Substitutions in a minibinder against a CRISPR-associated protein

The target is a CRISPR-associated protein from Bacteroides salyersiae, or possibly one domain of it.

Target sequence: MFINLSNHPSARWEKEQILAAMDFGEIVDIQFPSIPPEFDTQEVYNIADTYYHKCINLLPVSSSLHAIHIAGEPVFCFHIITKLLCAGYNVITSTTERMVKETADGQKISVFNFIKFRKYEL

Starting binder: GKHSAKEKRMLRKVLKAIDESEEEFKDRPLAGKLARKLKRLIREGKSARAVYKAALKAAREHKGDENWEVAAGFAKALARAIREVEQE

Folding the sequences together gives this model.
Amino acid sequence: MFINLSNHPSARWEKEQILAAMDFGEIVDIQFPSIPPEFDTQEVYNIADTYYHKCINLLPVSSSLHAIHIAGEPVFCFHIITKLLCAGYNVITSTTERMVKETADGQKISVFNFIKFRKYEL
Amino acid sequence: GKHSAKEKRMLRKVLKAIDESEEEFKDRPLAGKLARKLKRLIREGKSARAVYKAALKAAREHKGDENWEVAAGFAKALARAIREVEQE
Repeated sequence: MFINLSNHPSARWEKEQILAAMDFGEIVDIQFPSIPPEFDTQEVYNIADTYYHKCINLLPVSSSLHAIHIAGEPVFCFHIITKLLCAGYNVITSTTERMVKETADGQKISVFNFIKFRKYEL
Repeated sequence: GKHSAKEKRMLRKVLKAIDESEEEFKDRPLAGKLARKLKRLIREGKSARAVYKAALKAAREHKGDENWEVAAGFAKALARAIREVEQE
């Protein structure tokens, strides 16, 4: 199983990223929560604890055959990733290659291509 | 034995998922071809995960054409079938 906890639903991913995620099995999207900017650290940690429990309830077996992909607000991510790693889960993020292309009207645009998943480790 | 009781349950659900995917995509020639290929792997004694990996390989081969939806559909159905048994 591949849990995607981010603001980028897997249905919108490039086929290469979908296939890489499917190496872990079924993809399950969890929408990343809205983190109010006025919240202090403990309030953010409380939200992250809720999502920690969502992840472990959905994936009760911690094994390298599964993956939890997390991307979002840094304080939330620090807390939940640390807890998941301490519980033995395989936690990953995406890496991309930025390519700068010029359009016909001379604008420079960035195109981001998926490269691989990268593991978090303590 | 060749397969554990859990693996036999997983293969039974995978086989059902293959049949359902073949019916879902019955108007597409790839559906019949892929179903036969995957069932052959089961008859050869391959694991449910090996059958799943073959479905993923088919999806990779069709990234660039209209058959992506068929091959990815088979792979998704097999992934779900495997997960259902793993969570028992």

All structures and binding effects here are computed, not measured, and may be mistaken.

1. The first mutant puts K63Y, W68E and A79Q into the starting binder, our initial template. Predicted binding is much weaker, with no reliable pose. Binder K63 formed a salt bridge with target E16, W68 lay against target K15 and L19, and A79 against target E26. Losing the charge pair or the large ring could hurt, but the effects cannot be separated.

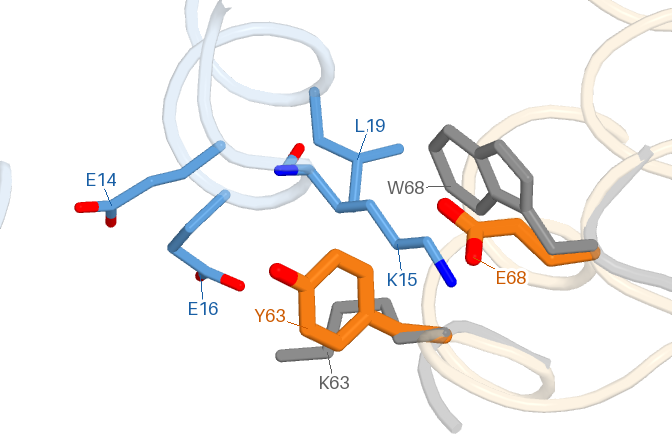
K63Y and W68E overlaid on the template's pose near target K15, E16 and L19, with old side chains gray, new ones orange and target residues blue. In every panel, a dashed line is a polar contact in that particular model; the text counts only contacts that most of the models share.

2. Combining R60F, W68Y and R80H also makes predicted binding much weaker. The binder's arginines paired with acids, R60 with target D23 and R80 with target E26, and neither replacement is reliably positive. The ring at 68 shrinks too. With the pose uncertain, no single substitution can be blamed.

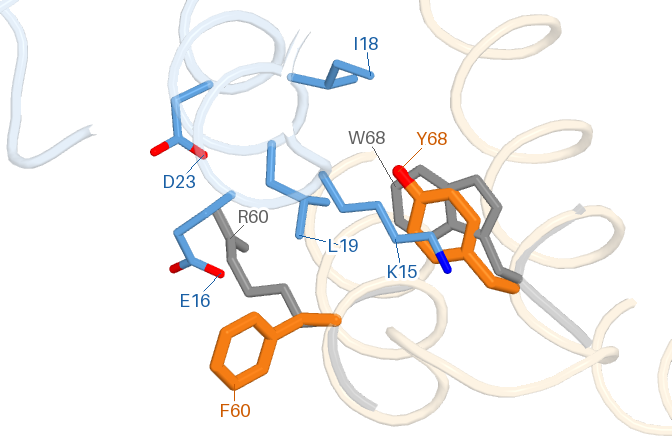
R60F and W68Y overlaid on the template's pose near target K15, L19 and D23.

3. Y52K alone weakens predicted binding sharply, leaving no dependable pose. This helix 3 tyrosine hydrogen-bonded to the backbone of target M22 and covered M22 and G25. Glycine leaves the backbone exposed, a surface that probably suits a flat ring better than a flexible, charged lysine.

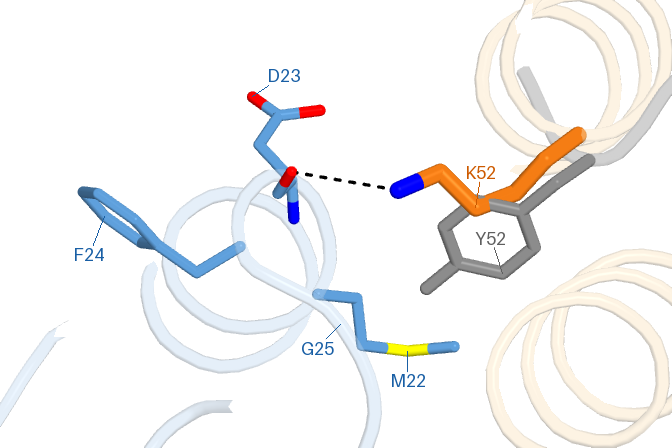
Y52K beside target M22, D23 and G25.

4. With Q87L, predicted binding is stronger, and this mutant becomes the template. Near the end of binder helix 4, glutamine hydrogen-bonded to the backbone of target L58, whereas leucine only grazes that residue. A nonpolar side chain may suit the neighbourhood, but the contacts do not explain the gain.

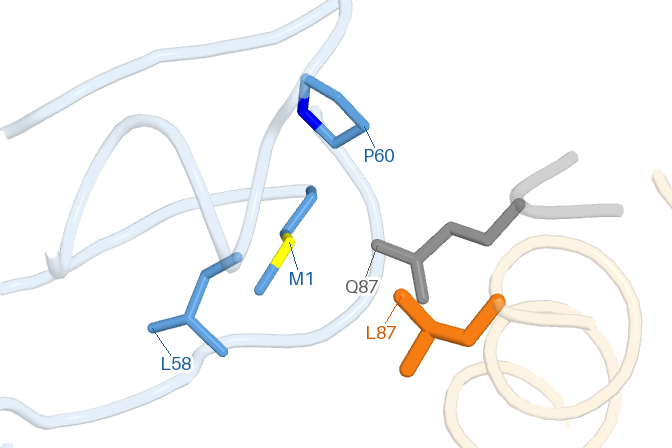
Q87L near target M1, L58 and P60.

5. G64D strengthens predicted binding and joins Q87L in the template. Neither residue at this binder loop position touches the target consistently. Aspartate is less flexible than glycine and might steady the loop carrying K63, though that is conjecture.

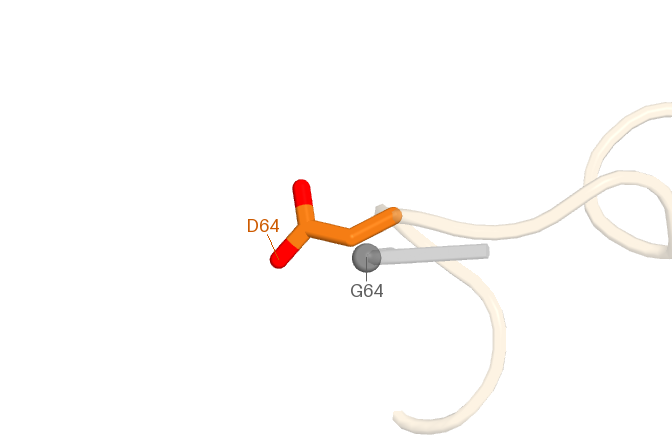
G64D, with no target residue close enough to be drawn.

6. Together, R49Q, L56E and A79Y give much weaker predicted binding and no trustworthy pose. Binder R49 only brushed target D23, but L56 rested on target M22, and A79 fitted against target G25 and E26. A charge on the methionine or a bulky ring in alanine's place could each be disruptive.

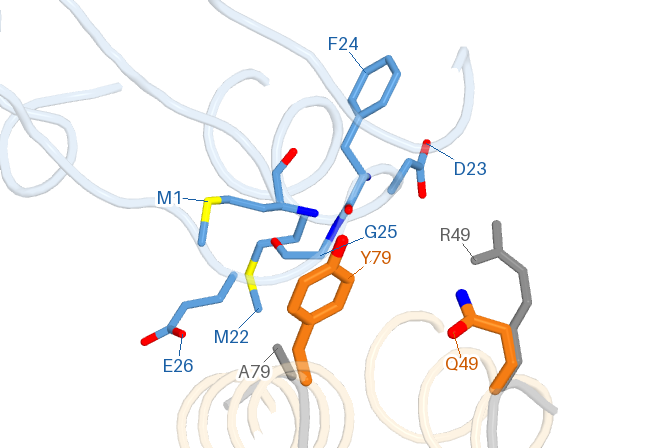
A79Y and R49Q overlaid on the template's pose near target D23, G25 and E26.

7. For W68F, predicted binding is weaker. Phenylalanine on helix 4 still meets target K15 and L19, as tryptophan did. The partners are unchanged, so the difference may lie in how fully the larger ring covers the leucine and the lysine's hydrocarbon stem.

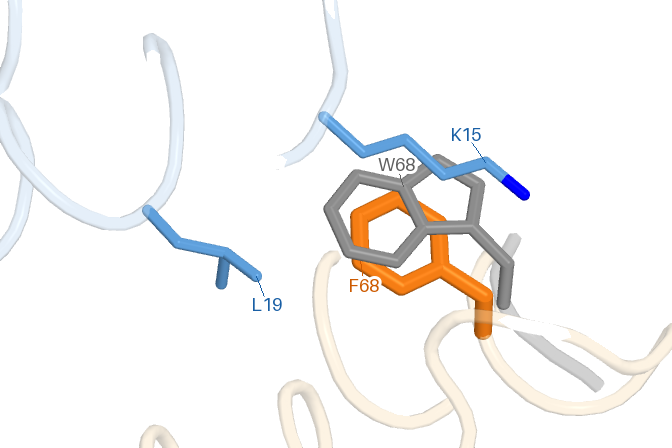
W68F against target K15 and L19.

8. A75Y makes predicted binding much weaker. Alanine on helix 4 scarcely reached target M22, while tyrosine presses on both L19 and M22. Elsewhere, binder K53 gains a hydrogen bond and salt bridge to target D23, and binder R80 stops packing against target E26. The ring probably shifts the binder out of its fit, so added contacts need not help.

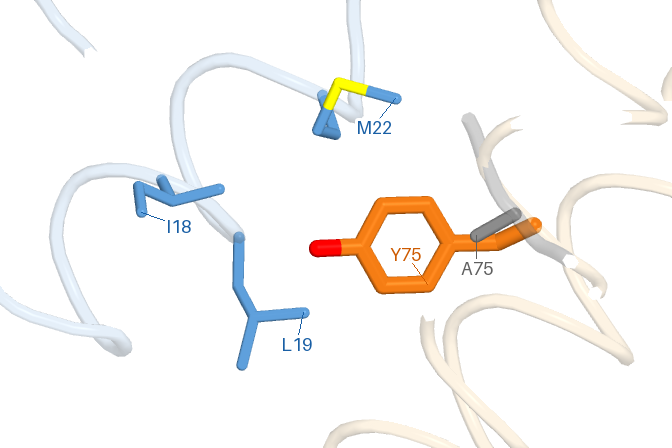
A75Y beside target I18, L19 and M22.

9. The mutant with L56M, A79R and R83E has much weaker predicted binding and cannot be placed with confidence. Binder R83 lay against target M1 and paired with target E26, which glutamate could repel. Position 79 again grows beside target G25, and position 56 changes shape against target M22. Any of these could contribute.

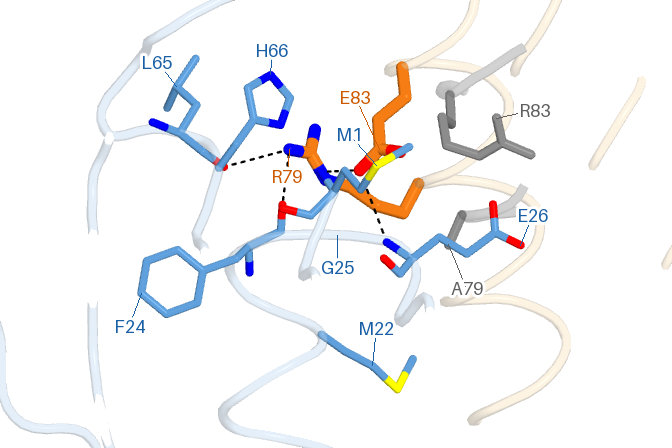
R83E and A79R near target M1, G25 and E26.

10. Under W68D, predicted binding is far weaker, and the pose becomes uncertain. A short, charged aspartate cannot replace tryptophan's cover over target K15 and L19. Together with the milder loss for phenylalanine, this suggests the site needs broad nonpolar surface more than a countercharge for the lysine.

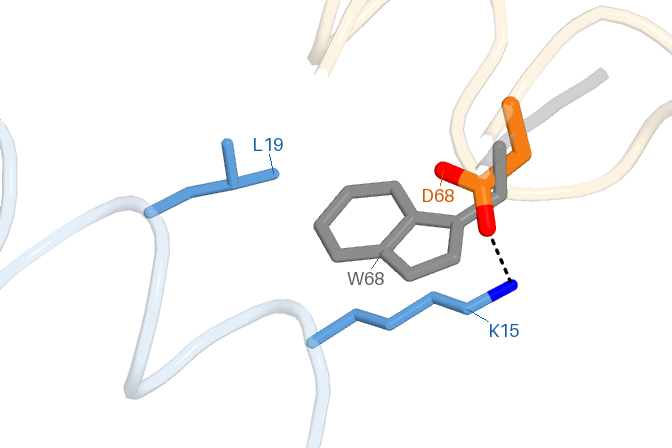
W68D near target K15 and L19.

11. R49H leaves predicted binding about the same, and the template keeps arginine. That helix 3 residue had only a glancing contact with target D23, and histidine has no persistent partner. The position appears peripheral, making R49Q a less likely culprit in mutant 6.

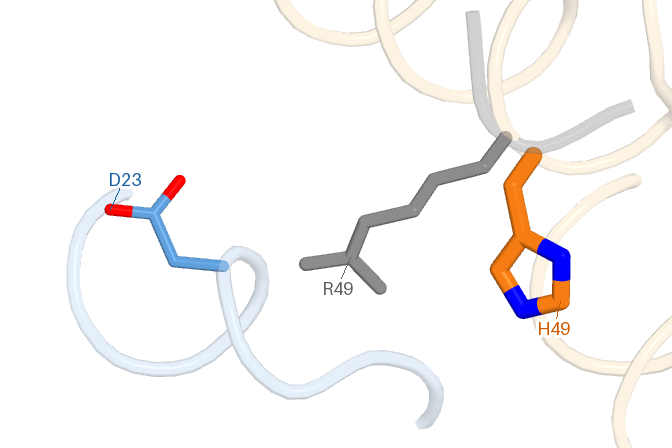
R49H near target D23.

12. Predicted binding is essentially unchanged by L87Y. In the current template, leucine sits against target M1 and L59. Tyrosine keeps these, reaches target P60 and V61, and hydrogen-bonds to target H66. Why these additions bring no benefit is unclear, and leucine stays.

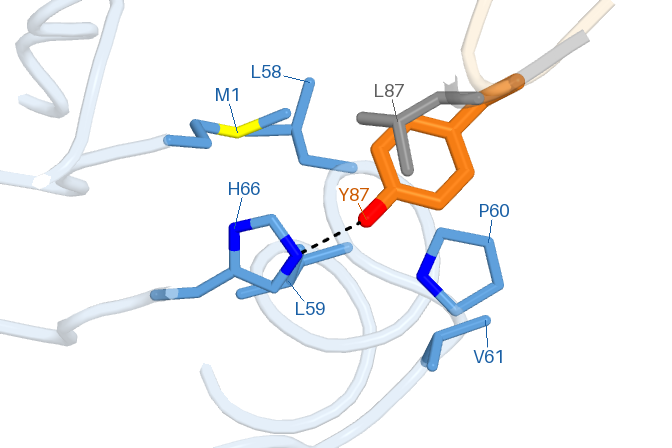
L87Y among target M1, L59, P60, V61 and H66.

13. K63A gives weaker predicted binding. The binder's loop keeps its backbone hydrogen bond to target K15, but loses the salt bridge to target E16 and the packing along K15, E16 and L19. Lysine's charge, its long stem or both evidently add something beyond the backbone.

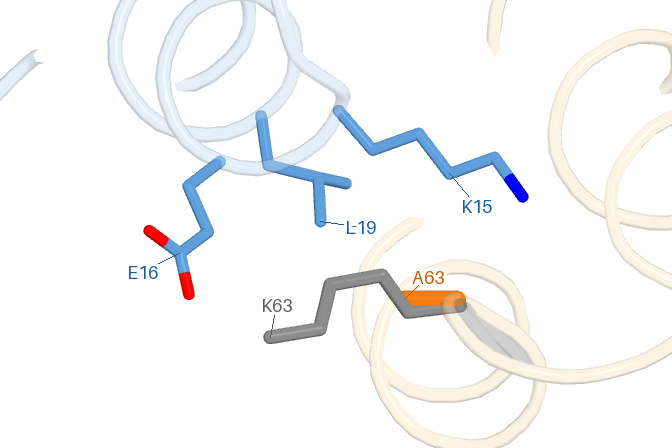
K63A near target K15, E16 and L19.

14. When A59R, K76F and E86D are combined, predicted binding is much weaker and no clear pose emerges. Binder A59 lightly touched target L19, K76 leaned on target M22, and E86 skimmed target H66. Crowding by arginine or phenylalanine along the target helix is plausible, but neither is tested alone.

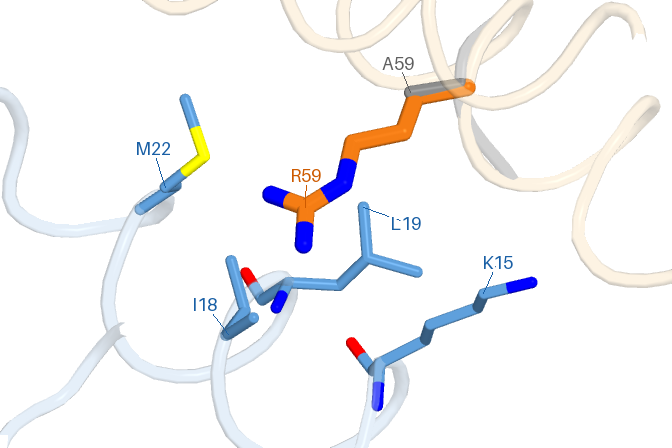
A59R overlaid on the template's pose near target K15, I18, L19 and M22.

15. E86I weakens predicted binding. Both side chains make only marginal contact with target H66, so the contacts offer no explanation. This end of helix 4 may simply prefer a polar residue to a branched, nonpolar one.

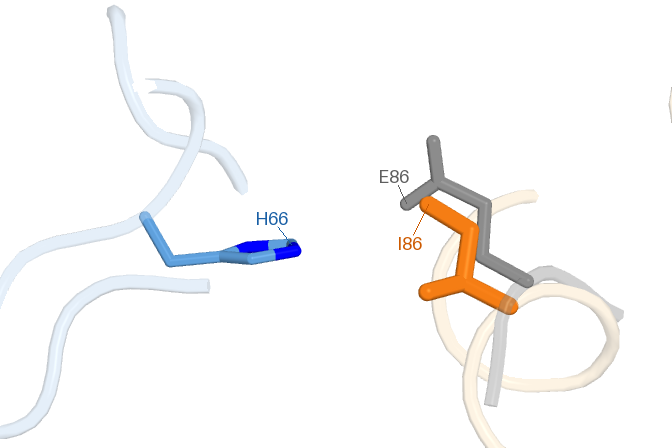
E86I near target H66.

16. With E69D, A72L and R83G, predicted binding is stronger, and all three enter the template. On helix 4, L72 reaches target M22, where alanine had no lasting contact. G83 gives up arginine's packing on target M1 and E26 and its salt bridge to E26, while position 69 stays off the interface. Better burial of the methionine is an appealing explanation, but no mutant isolates it.

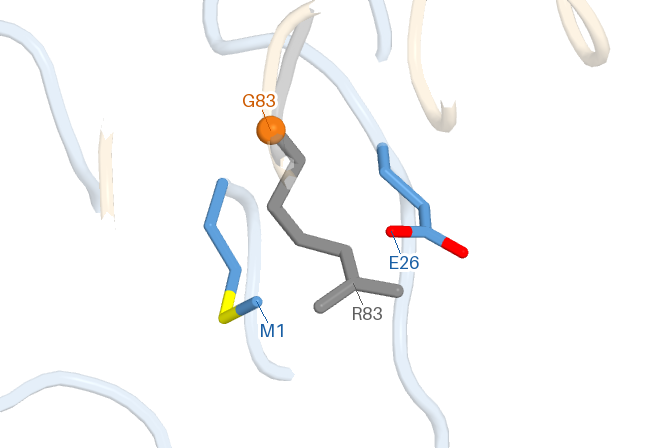
R83G near target M1 and E26.

17. R60N, K76N and L87S yield much weaker predicted binding, without a convincing pose. In this template, binder R60 pairs with target E16 and lies across L19, K76 contacts target M22, and L87 contacts target M1. The short polar replacements remove charge and nonpolar surface together, so their separate costs are unknown.

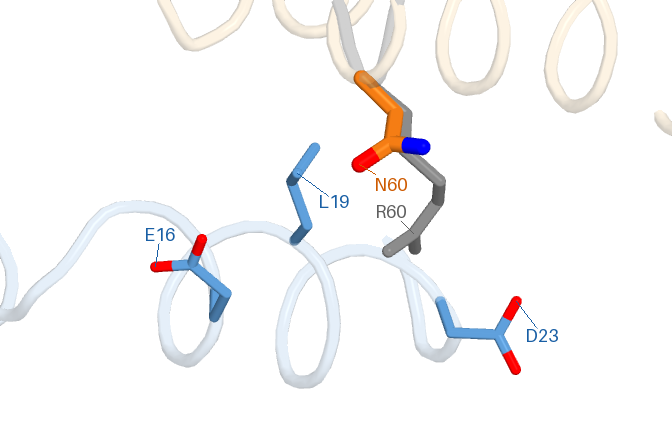
R60N near target E16, L19 and D23.

18. E86D makes no appreciable difference to predicted binding and is not kept. Aspartate just reaches target H66, as glutamate did. This fits a preference for polar residues here and, although the template has since changed, points toward A59R or K76F as the trouble in mutant 14.

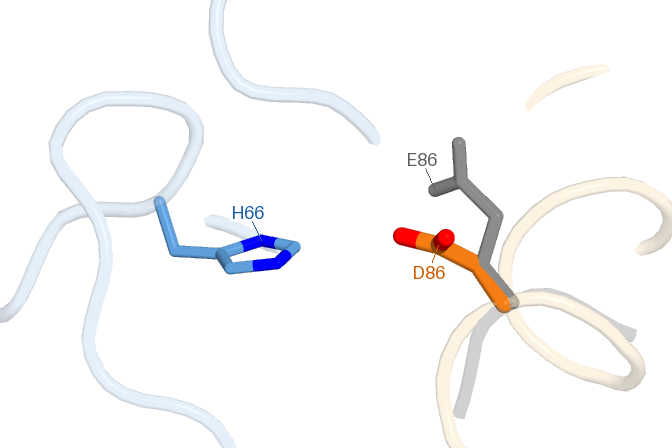
E86D near target H66.

19. After R80E, predicted binding is about the same, so arginine is retained. Glutamate still lies against target E26, but the salt bridge becomes a close approach of like charges. Water may screen these charges; in any case, the bridge seems to contribute little in this template.

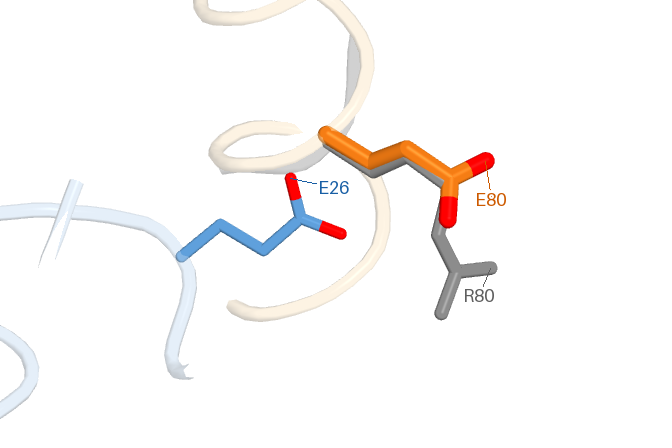
R80E beside target E26.

The best design overall is mutant 16, which carries G64D, E69D, A72L, R83G and Q87L. Its predicted binding is much stronger than the starting binder's, and its interface is modelled with confidence.

Final binder: GKHSAKEKRMLRKVLKAIDESEEEFKDRPLAGKLARKLKRLIREGKSARAVYKAALKAAREHKDDENWDVALGFAKALARAIGEVELE

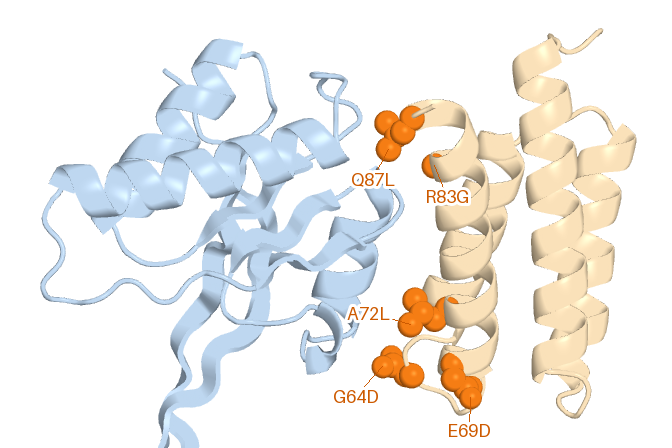
The final complex, with the target pale blue, the binder pale orange and side chains that differ from the start as orange spheres.

The predictions favor a binder that covers the target helix from K15 to D23 and the adjoining G25. Single substitutions support tyrosine at binder position 52, bonding to the backbone of target M22; tryptophan at 68, over target K15 and L19; and a long, positive side chain at 63, paired with target E16. Binder L56, L72 and K76 surround target M22 with nonpolar surface, and R60 meets target E16 and L19, though these positions are tested only in combinations.

At the edges, the predictions favor leucine or tyrosine at binder position 87, near target M1, aspartate over glycine at 64, and an acid over isoleucine at 86. Positions 49 and 80 tolerate change, and the best design does without arginine at 83. They argue against bulk at 75, and less directly at 59 and 79, and against replacing the rings at 52 and 68 with charged side chains.